# Varying a minibinder against a RES domain protein

A methionine on a strand of the target lies among several prolines, forming a nonpolar patch with charged residues around it. The target is a RES domain-containing protein from Streptosporangiaceae, and an 86-residue minibinder meets this site mainly through its second and third helices.

Target sequence: MTRWLICSLTTGGPQMIPPREYTLVRFPFAAESYDPDKLHPAQQPDTGRTVTSSDPRAGLIWPRHDAWAHLAAMMVWQDIADLDAADRPTHVRHRFVRDPLNLVTGYDSTATSDHRPRPAGTGGTCRTKTWPIFVHPGTPLGYLVYHDAALPMRLESAEFKVSYTMEAA

Starting binder: SKDEEENQEVIEEYKGNPELVKIYLQFAKSFKKNLLDAKARGLSLAFLEYIRDTMIASFIKRVGPKNKKIIAMFEKAANRNVREVT

In silico complex, binder last:
Amino acid sequence: MTRWLICSLTTGGPQMIPPREYTLVRFPFAAESYDPDKLHPAQQPDTGRTVTSSDPRAGLIWPRHDAWAHLAAMMVWQDIADLDAADRPTHVRHRFVRDPLNLVTGYDSTATSDHRPRPAGTGGTCRTKTWPIFVHPGTPLGYLVYHDAALPMRLESAEFKVSYTMEAA
Amino acid sequence: SKDEEENQEVIEEYKGNPELVKIYLQFAKSFKKNLLDAKARGLSLAFLEYIRDTMIASFIKRVGPKNKKIIAMFEKAANRNVREVT
Repeated sequence: MTRWLICSLTTGGPQMIPPREYTLVRFPFAAESYDPDKLHPAQQPDTGRTVTSSDPRAGLIWPRHDAWAHLAAMMVWQDIADLDAADRPTHVRHRFVRDPLNLVTGYDSTATSDHRPRPAGTGGTCRTKTWPIFVHPGTPLGYLVYHDAALPMRLESAEFKVSYTMEAA
Repeated sequence: SKDEEENQEVIEEYKGNPELVKIYLQFAKSFKKNLLDAKARGLSLAFLEYIRDTMIASFIKRVGPKNKKIIAMFEKAANRNVREVT
């Protein structure tokens, strides 16, 4: 019988994203949309230490099996009208990352998407993506976002989801 | 206002370097907008401090860490703004 392992994360409020670097999106612990198998634990599987929702490790999903997984994510940015014209971004990007902590196979980013922001005054840019990858126990997954504005930007909300199947015993 | 006084201090101190003045004013304006927006949304003190820390770190990268005096001026203004909105 097929068993689904699913972790679905949603932000609880905006995040400030520094300009011109990929930043791991964080998701609050104990507020997961769906995580019955505890793939988003506050107690970190590699160190045993408990971290808070403000820690970058709050962005990590930890698969428990060697499996072909489906990743999905969404980013919603502030309207670029909130920035003076000279400071506005020309690109917003997002990608998935496997092993961002360099625990086993090393930092491996994939599925980069590059977008032009929505025109100023027409709402915040919203983009979604899905990407399948192979996952491993002890090798966490993350969702990275990027912008090239001159100043930090608000990521108004984001979602990050991972699912895979296993044959139940 | 205290923001205007702090801006004038930077303008006077750095009148021979208009690019640093421009960067300071850009960051000060952006920080104030984000701080007031977060306050209006009812976000926590911890979140306001997070905005401050993000803006300070980004300012340091933009001007370079050896510009210690203007960095200290920005940090002072940013810390005052957080205190006064709470």

Every structure and outcome here is predicted by a structural model, and none has been verified by experiment. Each candidate makes one mutation in the template, meaning the best binder so far.

## Tryptophan in place of Phe47

Binder Phe47, on helix 3, rests against target Pro14. Tryptophan here is predicted to be deleterious. The larger ring contacts target Gln15 instead, which suggests that it cannot settle against the proline as phenylalanine does.

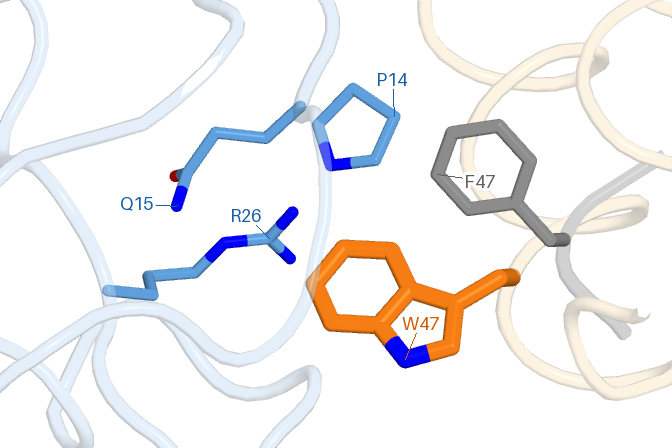
Tryptophan (orange) in place of Phe47 (gray), with target Pro14, Gln15 and Arg26 in blue. These views use one predicted model apiece and draw its polar contacts as dashes; some don't hold up in repeat predictions, and the text doesn't count them.

## Asparagine in place of Arg41

On helix 2, binder Arg41 forms a salt bridge with target Glu156 while lying near the like charge of target Arg154. With asparagine, the modelled interface deteriorates sharply.

The short amide makes no lasting target contact, so losing Glu156 is the likely cost. Elsewhere, binder Lys33 loses its bridge to target Asp84, and binder Arg62 approaches target Arg20.

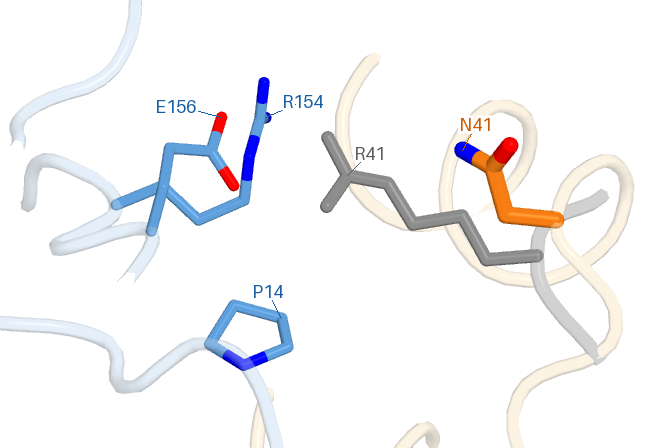
Asparagine in place of Arg41, with target Pro14, Arg154 and Glu156.

## Methionine in place of Arg41

Methionine offers a longer uncharged replacement for the arginine that pairs with target Glu156. It comes out far behind in the prediction.

It lies against target Arg154, but that contact apparently cannot replace the charge pair. Binder Lys33 also trades its bridge with target Asp84 for contact with target Asp82.

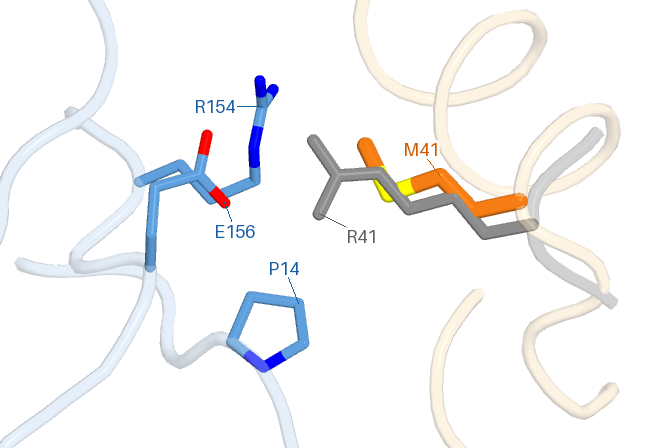
Methionine in place of Arg41, with target Pro14, Arg154 and Glu156.

## Tyrosine in place of Ile51

Binder Ile51, on helix 3, touches target Met16, the methionine of the nonpolar patch. Tyrosine is predicted to be strongly deleterious.

The ring still meets Met16, while binder Gln26 presses against target Asp87 and binder Lys33 loses its bridge. These contacts do not readily explain the result, though a polar hydroxyl may be costly to bury here.

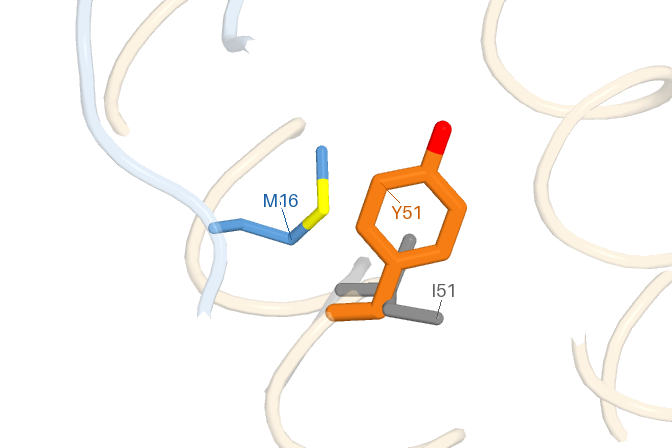
Tyrosine in place of Ile51, with target Met16.

## Valine in place of Thr54

Binder Thr54 sits on helix 3 against target Met16 and Pro152. With valine, the modelled interface improves, and this candidate becomes the template.

Valine keeps both partners. It has nearly the shape of threonine, with a methyl group replacing the hydroxyl, so it probably suits these nonpolar neighbours better.

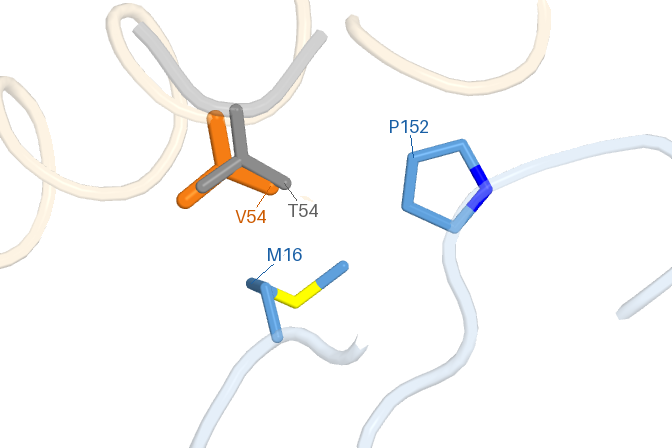
Valine in place of Thr54, with target Met16 and Pro152.

## Lysine in place of Asn81

Binder Asn81, on helix 4, has no persistent contact with the target. Lysine is predicted to be neutral and is not kept. It finds no target partner either, which likely explains the indifference.

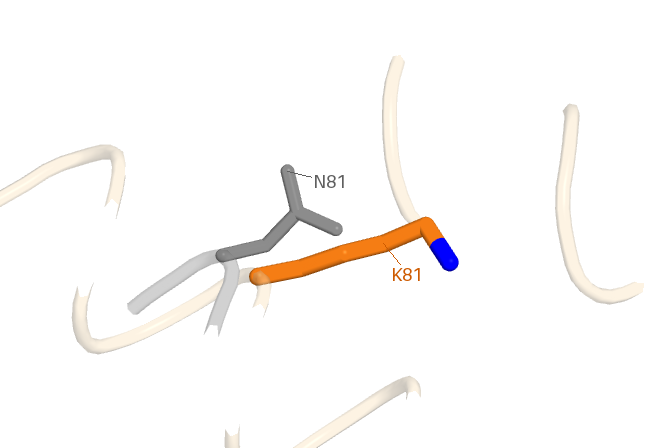
Lysine in place of Asn81, with no target residue close enough to draw.

## Aspartate in place of Lys61

Binder Lys61, on helix 3, pairs with target Glu21. Reversing its charge with aspartate puts the candidate behind in the prediction. The salt bridge disappears and nothing replaces it, as expected for a short acid near another acid.

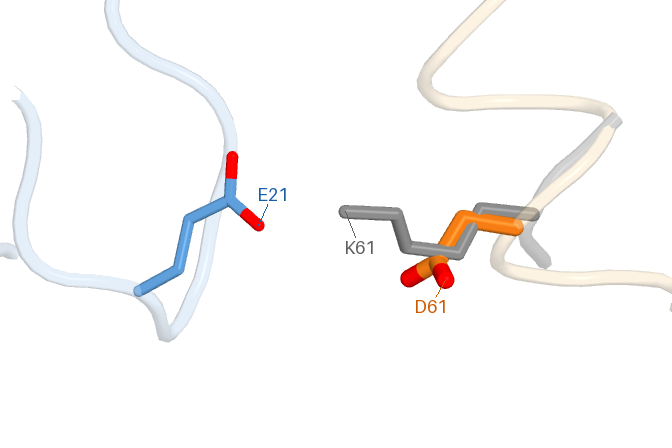
Aspartate in place of Lys61, with target Glu21.

## Arginine in place of Asp37

Binder Asp37, on helix 2, forms a salt bridge with target Arg154. When it becomes arginine, the modelled interface deteriorates greatly.

The new side chain bridges to target Glu156 but also lies against Arg154. Crowding another positive charge into this corner, which already holds binder Arg41, probably outweighs the new pairing.

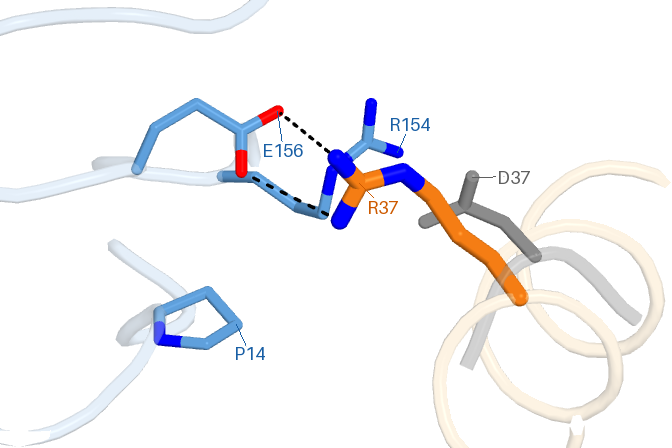
Arginine in place of Asp37, with target Pro14, Arg154 and Glu156.

## Asparagine in place of Lys61

Here an uncharged amide replaces the lysine that reaches target Glu21. The mutation is predicted to be deleterious. Like aspartate, asparagine holds no target contact, suggesting that losing the bridge is costly even without repulsion.

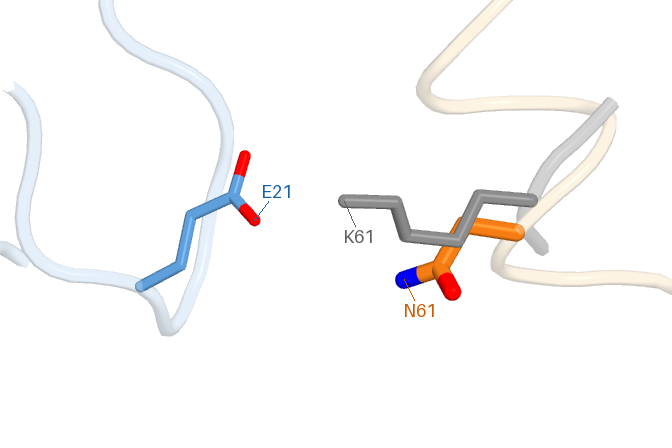
Asparagine in place of Lys61, with target Glu21.

## Phenylalanine in place of Met55

Binder Met55, next to Val54 on helix 3, leans on target Pro152. Phenylalanine comes out ahead in the prediction and joins Val54 in the template.

The ring reaches target Met16 as well as Pro152. Nearby, binder Ile51 renews its contact with Met16, and Val54 now touches target Pro18. A broad, rigid side chain seems to help the whole patch fit together.

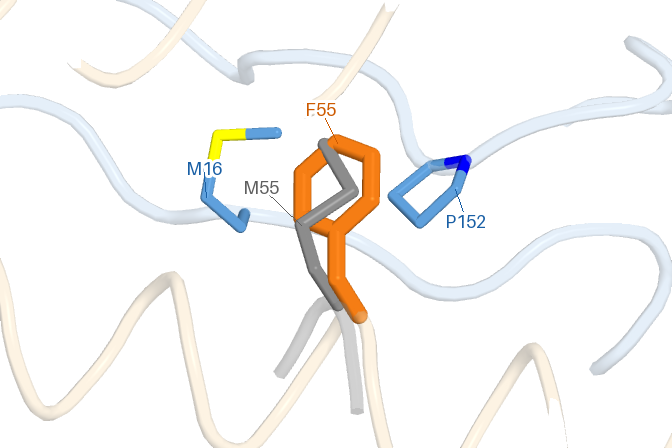
Phenylalanine in place of Met55, with target Met16 and Pro152.

## Tryptophan in place of Arg41

In this template, binder Arg41 lies along target Arg154 while bridging to target Glu156. With tryptophan, the modelled interface deteriorates.

The ring keeps contact with Arg154, but the Glu156 pairing goes, as does the bridge from binder Asp37 to Arg154. Again, bulk appears to be a poor substitute for charge.

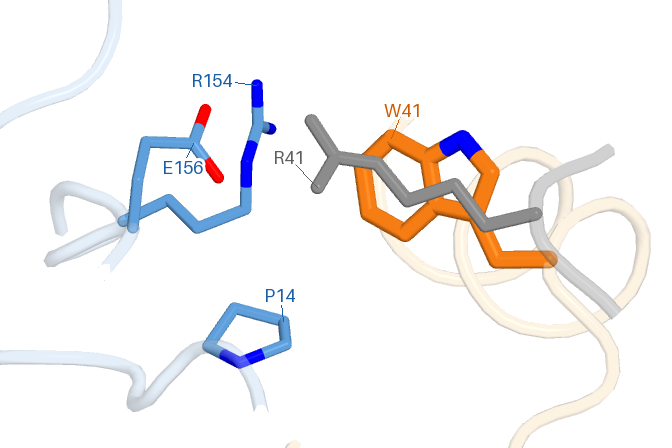
Tryptophan in place of Arg41, with target Pro14, Arg154 and Glu156.

## Aspartate in place of Phe55

Binder Phe55 spans target Met16 and Pro152. The aspartate candidate falls far behind in the prediction. Its short side chain only grazes Pro152, probably leaving a gap and putting a charge in nonpolar surroundings.

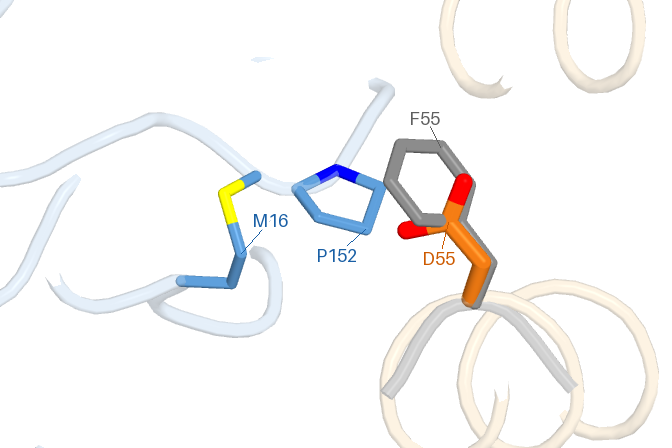
Aspartate in place of Phe55, with target Met16 and Pro152.

## Glutamate in place of Asp37

Glutamate lengthens the binder acid that pairs with target Arg154. The candidate comes out level in the prediction, so Asp37 stays.

Glutamate only brushes Arg154. Binder Asn34 also loses contact with target Met16, and binder Arg62 loses its hydrogen bond to the backbone of target Ala150. The contacts do not explain why this costs so little, but the Asp37 bridge seems dispensable.

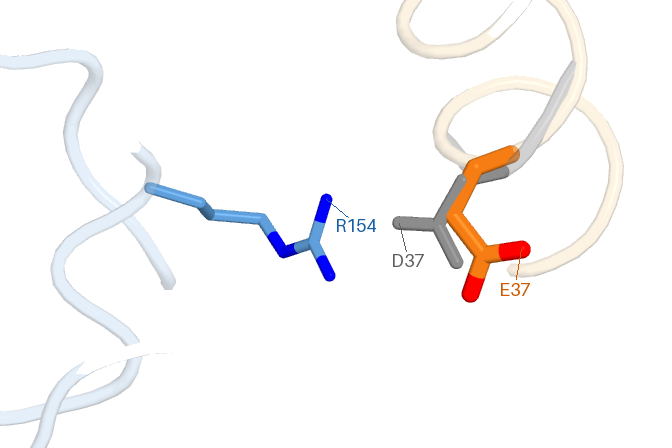
Glutamate in place of Asp37, with target Arg154.

## Leucine in place of Lys33

Binder Lys33, on helix 2, forms a salt bridge with target Asp84. Leucine is predicted to be neutral, and the template is unchanged. It makes no lasting target contact, a loss perhaps cushioned by binder Lys29, which also pairs with Asp84.

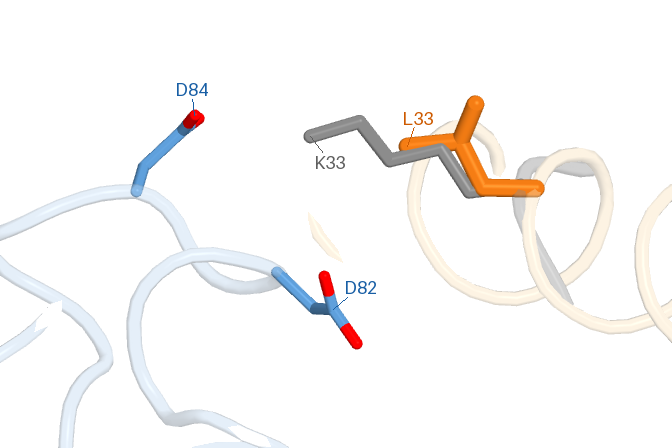
Leucine in place of Lys33, with target Asp82 and Asp84.

## Phenylalanine in place of Ile51

Phenylalanine puts a ring where binder Ile51 meets target Met16. The modelled interface fares about the same, and isoleucine stays.

The ring touches target Pro14 and Met16, and binder Phe47 reaches target Gly13, without evident benefit. This hints that tyrosine's problem is its hydroxyl rather than its size, although the two candidates come from different templates.

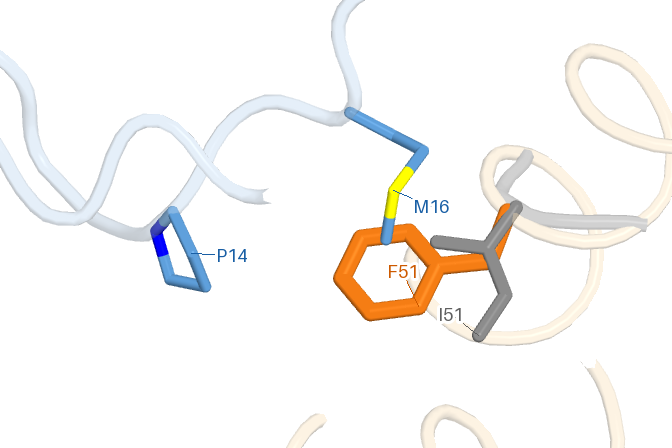
Phenylalanine in place of Ile51, with target Pro14 and Met16.

## Glutamine in place of Lys33

Glutamine is a polar, uncharged replacement for the lysine bridging to target Asp84. It comes out neither ahead nor behind in the prediction and is not adopted. It merely skims target Asp82, further evidence that this bridge contributes little.

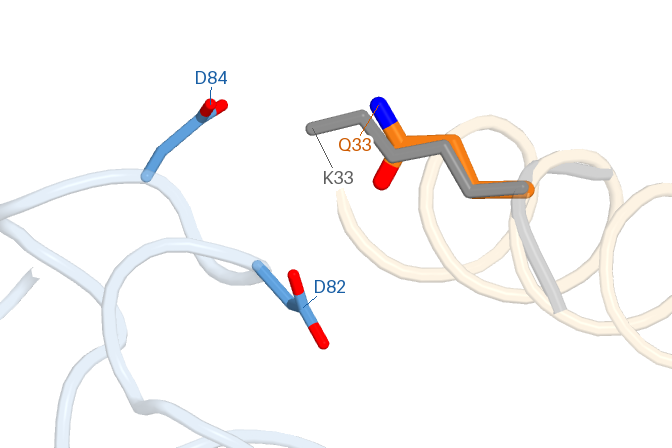
Glutamine in place of Lys33, with target Asp82 and Asp84.

## Aspartate in place of Phe27

Binder Phe27, on helix 2, rests on target Leu151. Aspartate is predicted to be deleterious.

It still touches Leu151, as binder Arg62 now does, but an acid is probably a poor partner for leucine. Binder Gln26 also loses its hydrogen bond to target Asp87, and binder Asn34 and Ile51 slip off target Met16.

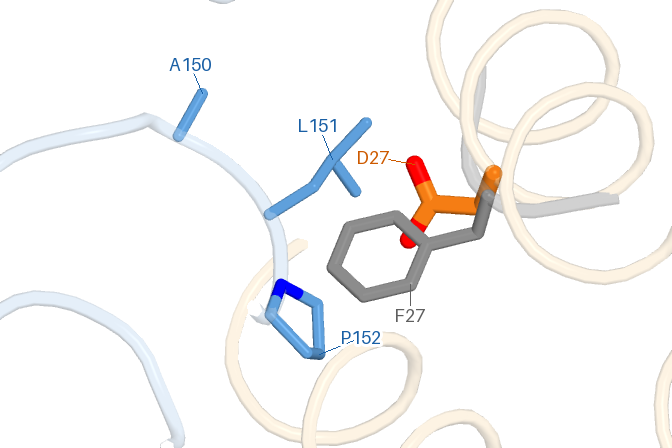
Aspartate in place of Phe27, with target Ala150, Leu151 and Pro152.

## What this target wants from a binder

The best design carries valine in place of Thr54 and phenylalanine in place of Met55. It comes out far ahead of the starting binder, and its interface is predicted with confidence.

Final binder: SKDEEENQEVIEEYKGNPELVKIYLQFAKSFKKNLLDAKARGLSLAFLEYIRDVFIASFIKRVGPKNKKIIAMFEKAANRNVREVT

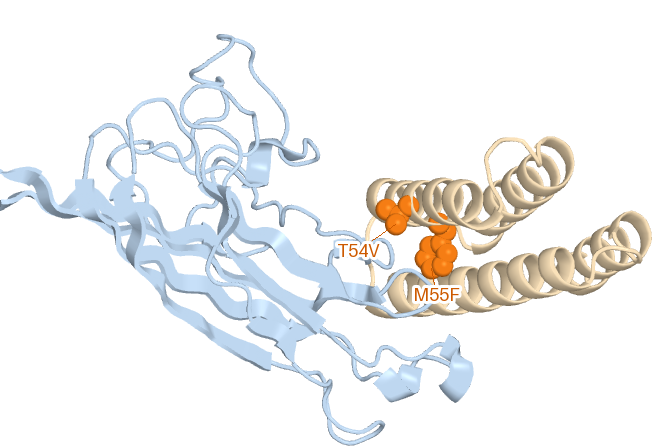
The final complex, with the target pale blue, the binder pale orange and binder Val54 and Phe55 as orange spheres.

The predictions favor nonpolar cover over target Met16, Pro18 and Pro152, with valine at binder position 54 and phenylalanine at 55. Position 51 accepts isoleucine or phenylalanine. At the flanks, phenylalanine is favored at 47 against target Pro14 and at 27 against target Leu151. Binder Tyr50 also contacts this site through target Gln15, Met16 and Arg26, but no candidate tests its importance.

Among the charges, the predictions favor binder Arg41 for target Glu156 and binder Lys61 for target Glu21. Either acid serves at binder position 37, while positions 33 and 81 tolerate the replacements tried. The predictions disfavor aspartate at 27 or 55, tyrosine at 51, tryptophan at 47, arginine at 37, and giving up the salt bridge at either 41 or 61.